Researcher: The target is a DUF4367 domain-containing protein from Bacillus: MKFIRTFMLLGALLSLILYTSPSFARTESNKGILLSEVKKKAEFKVLTPQEFLGNWSLVIKPYPSERSSKIDKIRLTYVDKSLKDYMMLGIEQRKADTSLLENRGEVVKIKNSKGLFEAWEGGSPKGGILRWVQSGTYIEMHSSKLTKKEMLGLAQSMQ

The starting nanobody, numbered sequentially like the target, is: QVQLAETGGGLVQPGGARTLSCAASESIFSFAYMGWYRQAPGKPRELVAEITIFGYTTYGDSLKGRFTISRDNAANTVNLQMNNLAPEDTALYYCNAERIRSGRYIDYWGQGTQVTVSS

Predicted complex (target, then binder):
């Protein structure tokens, strides 16, 4: 990234004028939800990859919240602890609607299902977004570190 | 200490537009989903939009198309463009940064900026 000194100086001055005091963020820490518990509460079949490309840790965020009796969406986040918990793979899941999105991306095959793969704009970073329906669950998988081939392999392993 | 500073709130006429901005500490910006949540009086906080460090986005139900999240990595800011505003969009809007650390998700919240859409 390059700084344009003239505009950055003006932008920095304006930012300082808008600050009246330090805005220290309030912090909340959450364990997420256990996979076994989310499978009981979700209003759709929860699917996870069965093959991994490294020693990754999983954290699951439920929606609306961990305290809800019913869960209508989840986000699986796989991180690499050796890279300071860098996000390797994200997978969102929810009950499928009546149709798969057909408006963007390359058609791919995932088991017996049609999927749509959309690479990142400009061909960078690696990977992109993979969308499909499996077992009545709408699945959206994304990664910036994995290739399309690697993402498809993970999708094929979903159970 | 992580800092998240929201600006851009205020009073807006129905059908109007507004851009919210969040300035974030560099130390969190590289590891976090950045996003906006909102909370109207008497309602739970709800997702408006999220964006990763590489720019892919997720929106709350029914908000895609009217609201657009973007990030400026040079300025460490995340912006929310809101169009066609209606009274039901009246809420306190919070900047959020969320990262995973040690098996937990850690949420950082700004102080919030009020958006009020007149009736």
């Amino acid at each position: 990234m390059k700084f344009i000194r003239t505009f950055m100086l003006l932008g920095a001055l304006l930012s300082l004028i808008l600050y009246t005091s330090p805005s220290f963020a309030r912090t909340e820490s959450n364990k997420g939800i256990l996979l076994s518990e989310v499978k009981k509460k979700a209003e759709f079949k929860v699917l996870t990859p069965q093959e991994f490309l490294g020693n990754w840790s999983l954290v699951i965020k439920p929606y609306p919240s961990e305290r809800s009796s019913k869960i209508d969406k989840i986000r699986l986040t796989y991180v690499d602890k050796s890279l300071k918990d860098y996000m390797m793979l994200g997978i969102e899941q929810r009950k499928a609607d009546t149709s798969l999105l057909e408006n963007r991306g390359e058609v791919v095959k995932i088991k017996n299902s049609k999927g749509l793969f959309e690479a990142w704009e400009g061909g960078s970073p690696k990977g992109g977004i993979l969308r499909w329906v499996q077992s009545g669950t709408y699945i959206e998988m994304h990664s910036s570190k994995l290739t399309k081939k690697e993402m498809l392999g993970l999708a094929q392993s979903m159970q | 200490q992580v800092q998240l500073a929201e600006t851009g709130g205020g009073l807006v006429q129905p059908g109007g537009a507004r851009t919210l901005s969040c300035a974030a500490s560099e130390s969190i910006f590289s590891f976090a989903y950045m996003g906006w949540y909102r909370q109207a009086p008497g309602k739970p906080r709800e997702l408006v939009a999220e964006i990763t460090i590489f720019g892919y986005t997720t929106y709350g139900d029914s908000l895609k198309g009217r609201f657009t999240i973007s990030r400026d990595n040079a300025a460490n800011t995340v912006n929310l463009q809101m169009n066609n505003l209606a009274p039901e969009d009246t809420a306190l809007y919070y900047c959020n940064a969320e990262r995973i650390r040690s098996g937990r998700y850690i949420d950082y919240w700004g102080q919030g900026t009020q958006v009020t859409v007149s009736s």

Modeller: All structures and binding outcomes here are computed predictions, not measurements.

Researcher: In the binder, Thr52 has no steady contact, while Glu98 forms salt bridges with target Lys61 and Arg75. Does the Thr52Ser/Glu98Met variant show enhanced affinity over the starting nanobody?

Modeller: Yes, predicted affinity is enhanced, making this the parent sequence. Ser52 has no steady partner and Met98 only grazes the target, but binder Asp107 now pairs with target Lys61, perhaps compensating.

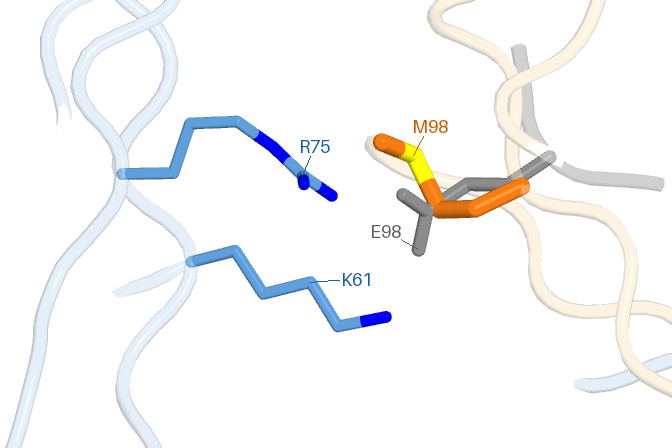
Glu98Met beside target Lys61 and Arg75, with the old side chain gray, the new orange and target residues blue. Each close-up shows one of several predicted models, with close polar atoms joined by dashes; only those that persist from model to model count as bonds in the text.

Researcher: Binder Tyr33 touches target Arg75, Met87 and His142, Met98 grazes Lys61, and Asp107 pairs with that lysine. How's binding affected by Tyr33Leu/Met98Tyr/Asp107Arg?

Modeller: Very negatively, in the prediction. No reliable bound arrangement emerges, so contacts can't explain it, though arginine near target Lys61 could be repelled.

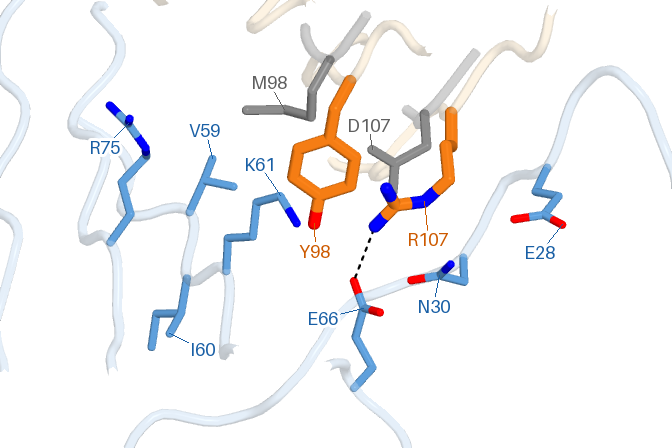
Asp107Arg/Met98Tyr with target Glu28, Lys61 and Arg75.

Researcher: Binder Ser102 hydrogen-bonds through its backbone to target Asp85, and Ile106 rests on target Ser29. Can you tell me whether Ser102Tyr/Ile106Arg damages the interface?

Modeller: Yes, binding is expected to suffer. Both contacts persist, but binder Tyr33 loses target His142, so the cost may be indirect.

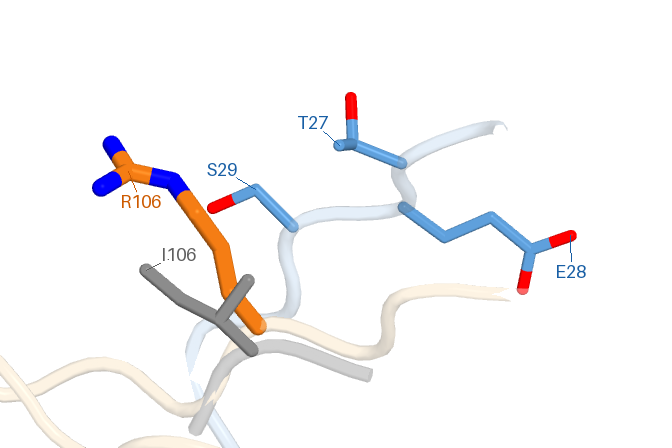
Ile106Arg with target Thr27, Glu28 and Ser29.

Researcher: Tyr33Asp/Met98Asp replaces the binder's ring on target Arg75 and Met87, and its methionine near target Lys61. Is affinity enhanced over the parent sequence?

Modeller: No, predicted affinity is greatly diminished. Both aspartates pair with target Lys61, and Asp33 with Arg75 too, but the binder shifts and its N-terminus loses contacts. Salt bridges apparently can't replace the lost packing.

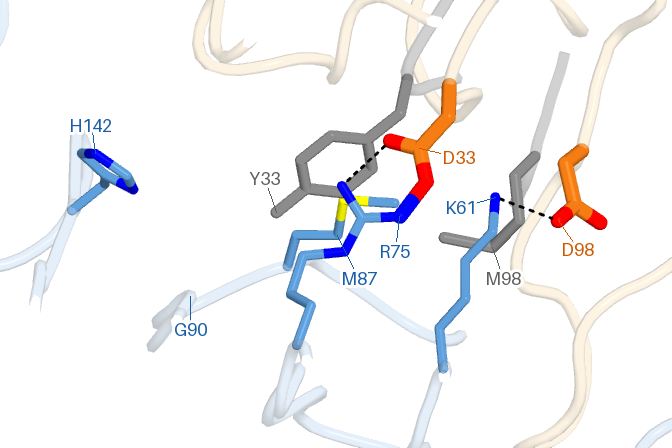
Tyr33Asp/Met98Asp with target Lys61, Arg75 and Met87.

Researcher: Binder Tyr56 and Tyr105 pack broadly and hydrogen-bond to target Glu140 and Glu66, respectively. How's binding affected by Tyr56Val/Tyr105Leu?

Modeller: It isn't, really, in the prediction, so the parent sequence stays. Those bonds go, but Val56 still touches target Trp120, Ile129 and His142, and Leu105 keeps target Val59 and a backbone bond to Asn30. Smaller hydrophobic residues may suffice.

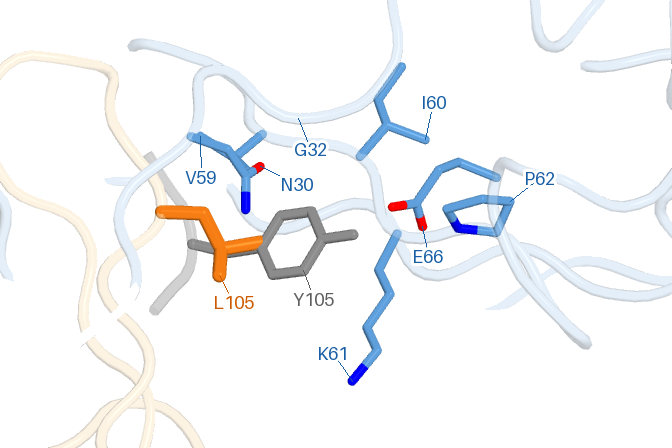
Tyr105Leu with target Asn30, Val59 and Glu66.

Researcher: Tyr56Gly/Tyr105His/Tyr108Asn changes those same tyrosines plus binder Tyr108, which lies against target Ala25 and Thr27. Does it damage the interface?

Modeller: Yes, predicted binding suffers badly. The binder can't be placed with confidence, so lost hydrophobic packing is only a possible cause.

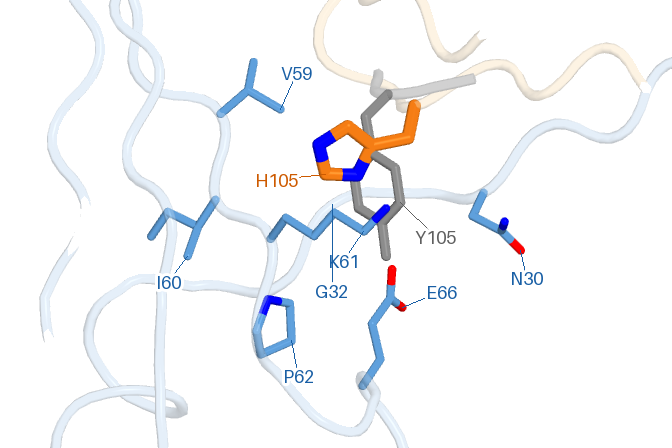
Tyr105His with target Asn30, Val59 and Lys61.

Researcher: Binder Phe29 has no steady partner, and Ser102 bonds to target Asp85. Does the Phe29Ser/Ser102Gly variant show enhanced affinity?

Modeller: Yes, modelled affinity is enhanced, and both edits carry forward. Gly102 keeps the backbone bond, while binder Ala32, Ser52 and Ile53 gain contacts with target Met87, His142 and Tyr86, respectively. The loops may settle differently, though neither edit can be credited alone.

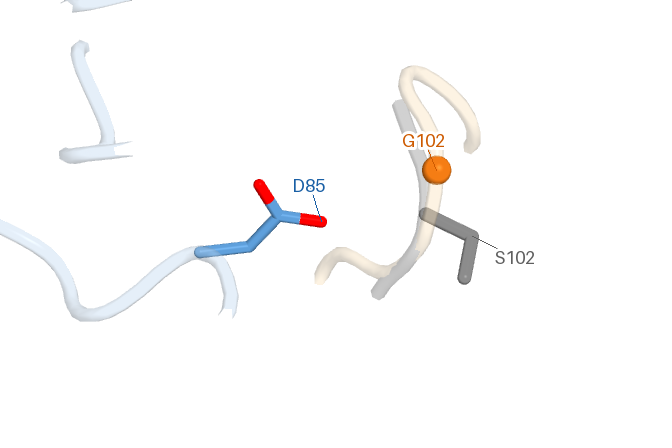
Ser102Gly with target Asp85.

Researcher: Binder Tyr56, Gly102 and Arg104 hydrogen-bond to target Glu140, Asp85 and Ser29, respectively. How's binding affected by Tyr56Phe/Gly102Glu/Arg104Tyr?

Modeller: Predicted binding hardly moves, and the edits are dropped. Those bonds disappear, but Phe56 retains its packing, Glu102 pairs with target Lys81, and Tyr104 touches target Lys31. Gains and losses may cancel.

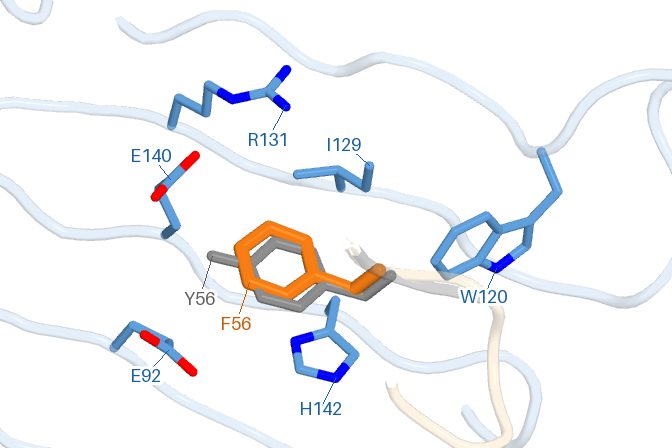
Tyr56Phe with target Glu92, Ile129, Glu140 and His142.

Researcher: Binder Ala32 touches target Met87, while Ile106 only skims target Thr27 to Ser29. Would you be able to tell me whether Ala32Tyr/Ile106Gln damages the interface?

Modeller: No, binding is expected to hold, leaving the parent sequence unchanged. Tyr32 bonds to the backbone of target Asp85 and covers Tyr86 and Met87. Binder Ile53 loses those last two, suggesting an even trade.

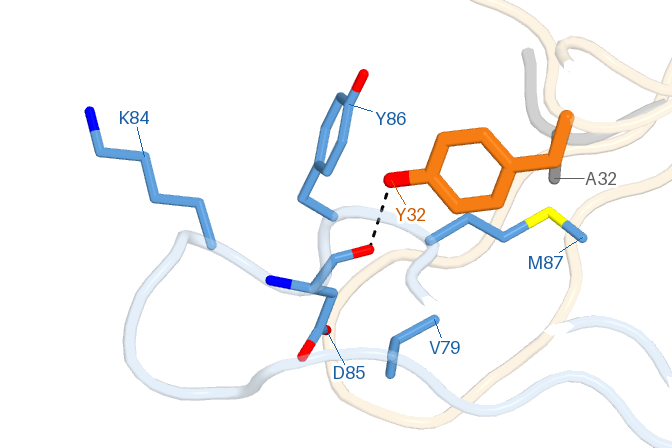
Ala32Tyr with target Asp85, Tyr86 and Met87.

Researcher: Binder Ala32 meets target Met87, Glu50 bonds to target Tyr63 and Arg75, and Ser52 to target His142. Does Ala32Gly/Glu50Asp/Ser52Tyr enhance affinity?

Modeller: No, computed affinity is comparable, so nothing carries forward. Asp50 keeps the salt bridge and Tyr52 adds target Trp120 and Ser144, but reduced packing on target Met87 may offset that.

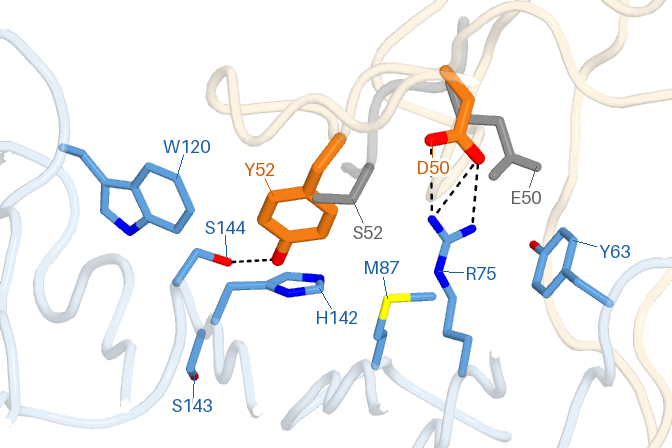
Ser52Tyr/Glu50Asp with target Arg75, Trp120, His142 and Ser144.

Researcher: Binder Tyr33 rests on target Arg75 and Met87, Gly103 grazes target Lys31 and Val59, and Tyr105 spans target Val59, Lys61 and Glu66. How's binding affected by Tyr33Met/Gly103His/Tyr105Gln?

Modeller: Very negatively, as modelled. His103 gains target Ser57 and Lys81, but Met33 makes little contact and Gln105 loses target Val59. The lost packing probably outweighs the additions.

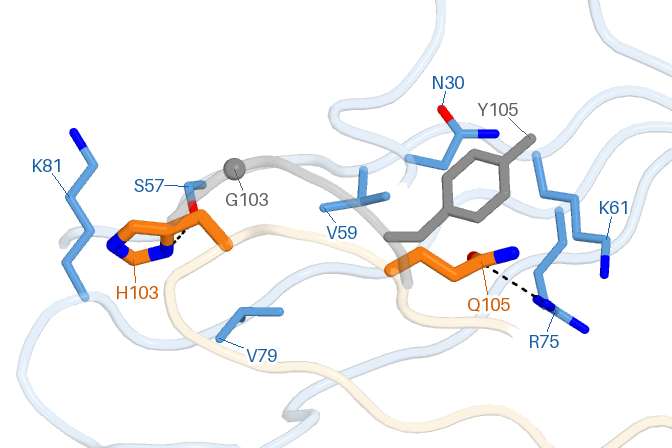
Tyr105Gln/Gly103His with target Ser57, Val59, Lys61 and Lys81.

Researcher: Binder Met98 brushes target Arg75, Ile100 sits on target Val59, Thr77 and Val79, and Tyr105 shares that Val59. Can you tell me whether Met98Glu/Ile100Leu/Tyr105Ile damages the interface?

Modeller: No, it is predicted to benefit binding, and becomes the parent sequence. The restored Glu98 bridges target Lys61 and Arg75, Leu100 keeps the same patch, and Ile105 holds target Val59. Binder Tyr33 also gains a bond to target Thr77. Charge pairing beside aliphatic packing may help, though an earlier variant improves while losing this glutamate.

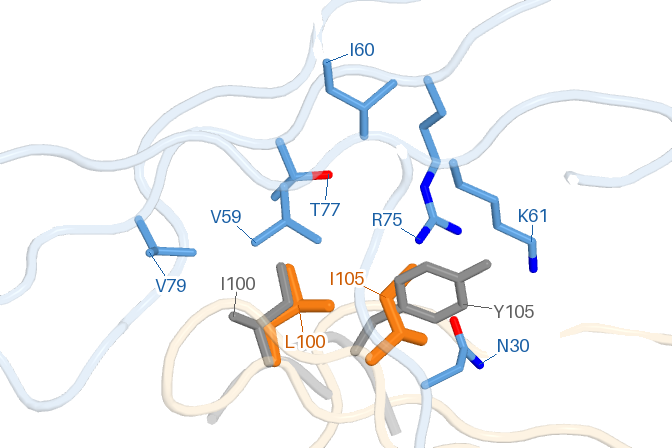
Tyr105Ile/Ile100Leu with target Val59, Thr77 and Val79.

Researcher: Binder Gly55 skims target Trp120, Leu100 covers that valine patch, and Asp107 shares a backbone bond with target Glu28. Does the Gly55Phe/Leu100Gly/Asp107Arg variant show enhanced affinity?

Modeller: No, predicted affinity is sharply diminished. Phe55 finds no steady partner and Gly100 leaves the patch nearly bare. Arg107 pairs with target Glu66 but approaches Lys61, so lost packing and repulsion may both contribute.

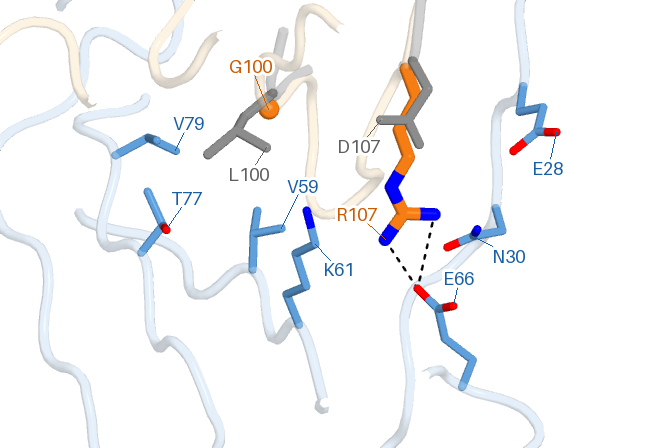
Asp107Arg/Leu100Gly with target Val59, Lys61, Glu66 and Val79.

Researcher: Binder Tyr33, Tyr56 and Thr58 pack against and hydrogen-bond to target Thr77, Glu140 and Glu92, respectively. How's binding affected by Tyr33Leu/Tyr56Ala/Thr58Tyr?

Modeller: Negatively, by a large predicted margin. Leu33 touches target Lys61 and Arg75 but loses Thr77 and Met87, Ala56 scarcely reaches the target, and Tyr58 moves to target Tyr63 and Lys73. Losing both original rings is a plausible cause.

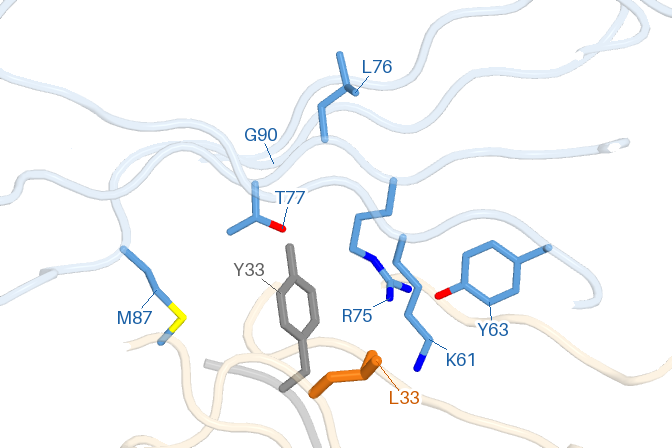
Tyr33Leu with target Lys61, Arg75, Thr77 and Met87.

Researcher: Binder Leu100 and Ile105 both lean on target Val59. Would you be able to tell me whether Leu100Trp/Ile105Gly damages the interface?

Modeller: Yes, binding is expected to suffer greatly. Trp100 keeps the patch and adds target Met87, while Gly105 retains only its backbone bond to target Asn30. Binder Tyr33 loses target Thr77. Crowding by tryptophan, the missing side chain at 105, or both could be responsible.

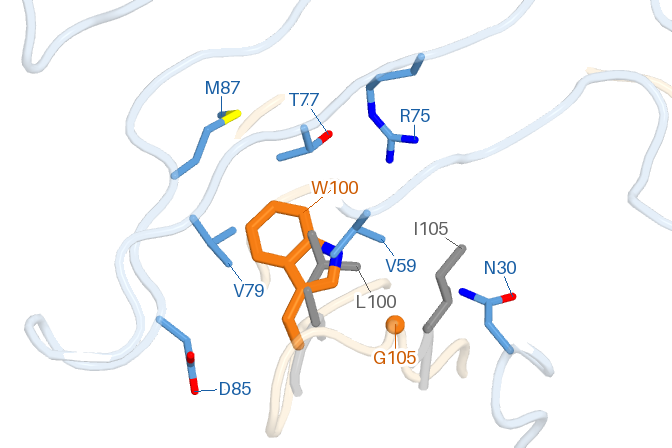
Leu100Trp/Ile105Gly with target Asn30, Val59, Thr77 and Met87.

Researcher: Binder Arg104 hydrogen-bonds to target Ser29, and Asp107 sits near the similarly charged target Glu28. Does Arg104Gly/Asp107Asn enhance affinity over the parent sequence?

Modeller: No, predicted affinity is comparable, and the edits aren't kept. Gly104 loses those bonds, while Asn107 packs against target Glu28, which also pairs with binder Arg45. Relieved repulsion may balance the loss.

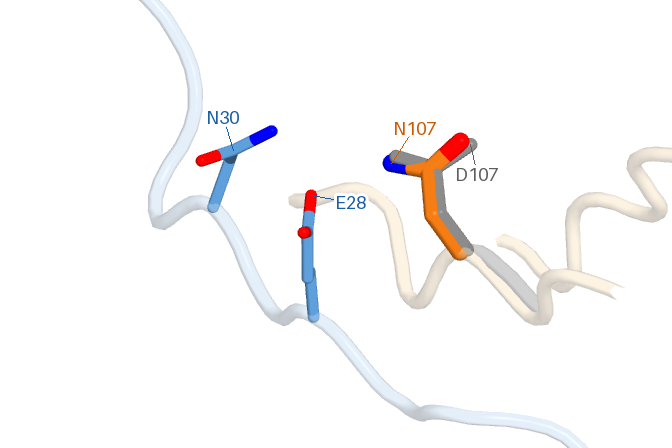
Asp107Asn with target Glu28 and Asn30.

Researcher: Which design is best overall?

Modeller: The one carrying Phe29Ser/Thr52Ser/Ile100Leu/Ser102Gly/Tyr105Ile, with a confidently modelled interface and far better predicted binding than the start: QVQLAETGGGLVQPGGARTLSCAASESISSFAYMGWYRQAPGKPRELVAEISIFGYTTYGDSLKGRFTISRDNAANTVNLQMNNLAPEDTALYYCNAERLRGGRIIDYWGQGTQVTVSS

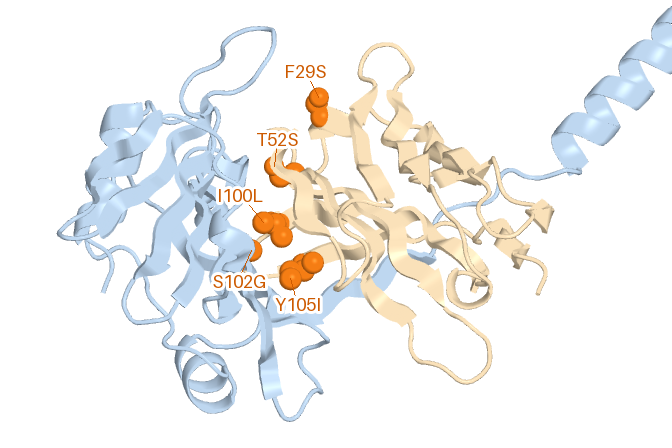
The final complex, with the target pale blue, the binder pale orange and side chains differing from the start as orange spheres.

Researcher: What does this target want from a binder?

Modeller: The predictions favor medium-sized aliphatic side chains at binder 100 and 105, around target Val59, and tyrosine at binder 33 against target Arg75, Thr77 and Met87. Binder 56 suits an aromatic ring or valine near target Ile129 and His142. Binder Glu50 and Glu98 complement target Lys61 and Arg75, although methionine also serves at 98. Backbone bonds from binder 105, 107 and 109 follow target Asn30, Glu28 and Arg26, and glycine suffices at binder 102 to reach target Asp85.

The predictions disfavor replacing binder Tyr33, shrinking 56 to alanine or glycine, putting glycine at 100 or 105, and placing arginine at 107. Each of these appears only alongside other edits, so the individual blame is an inference.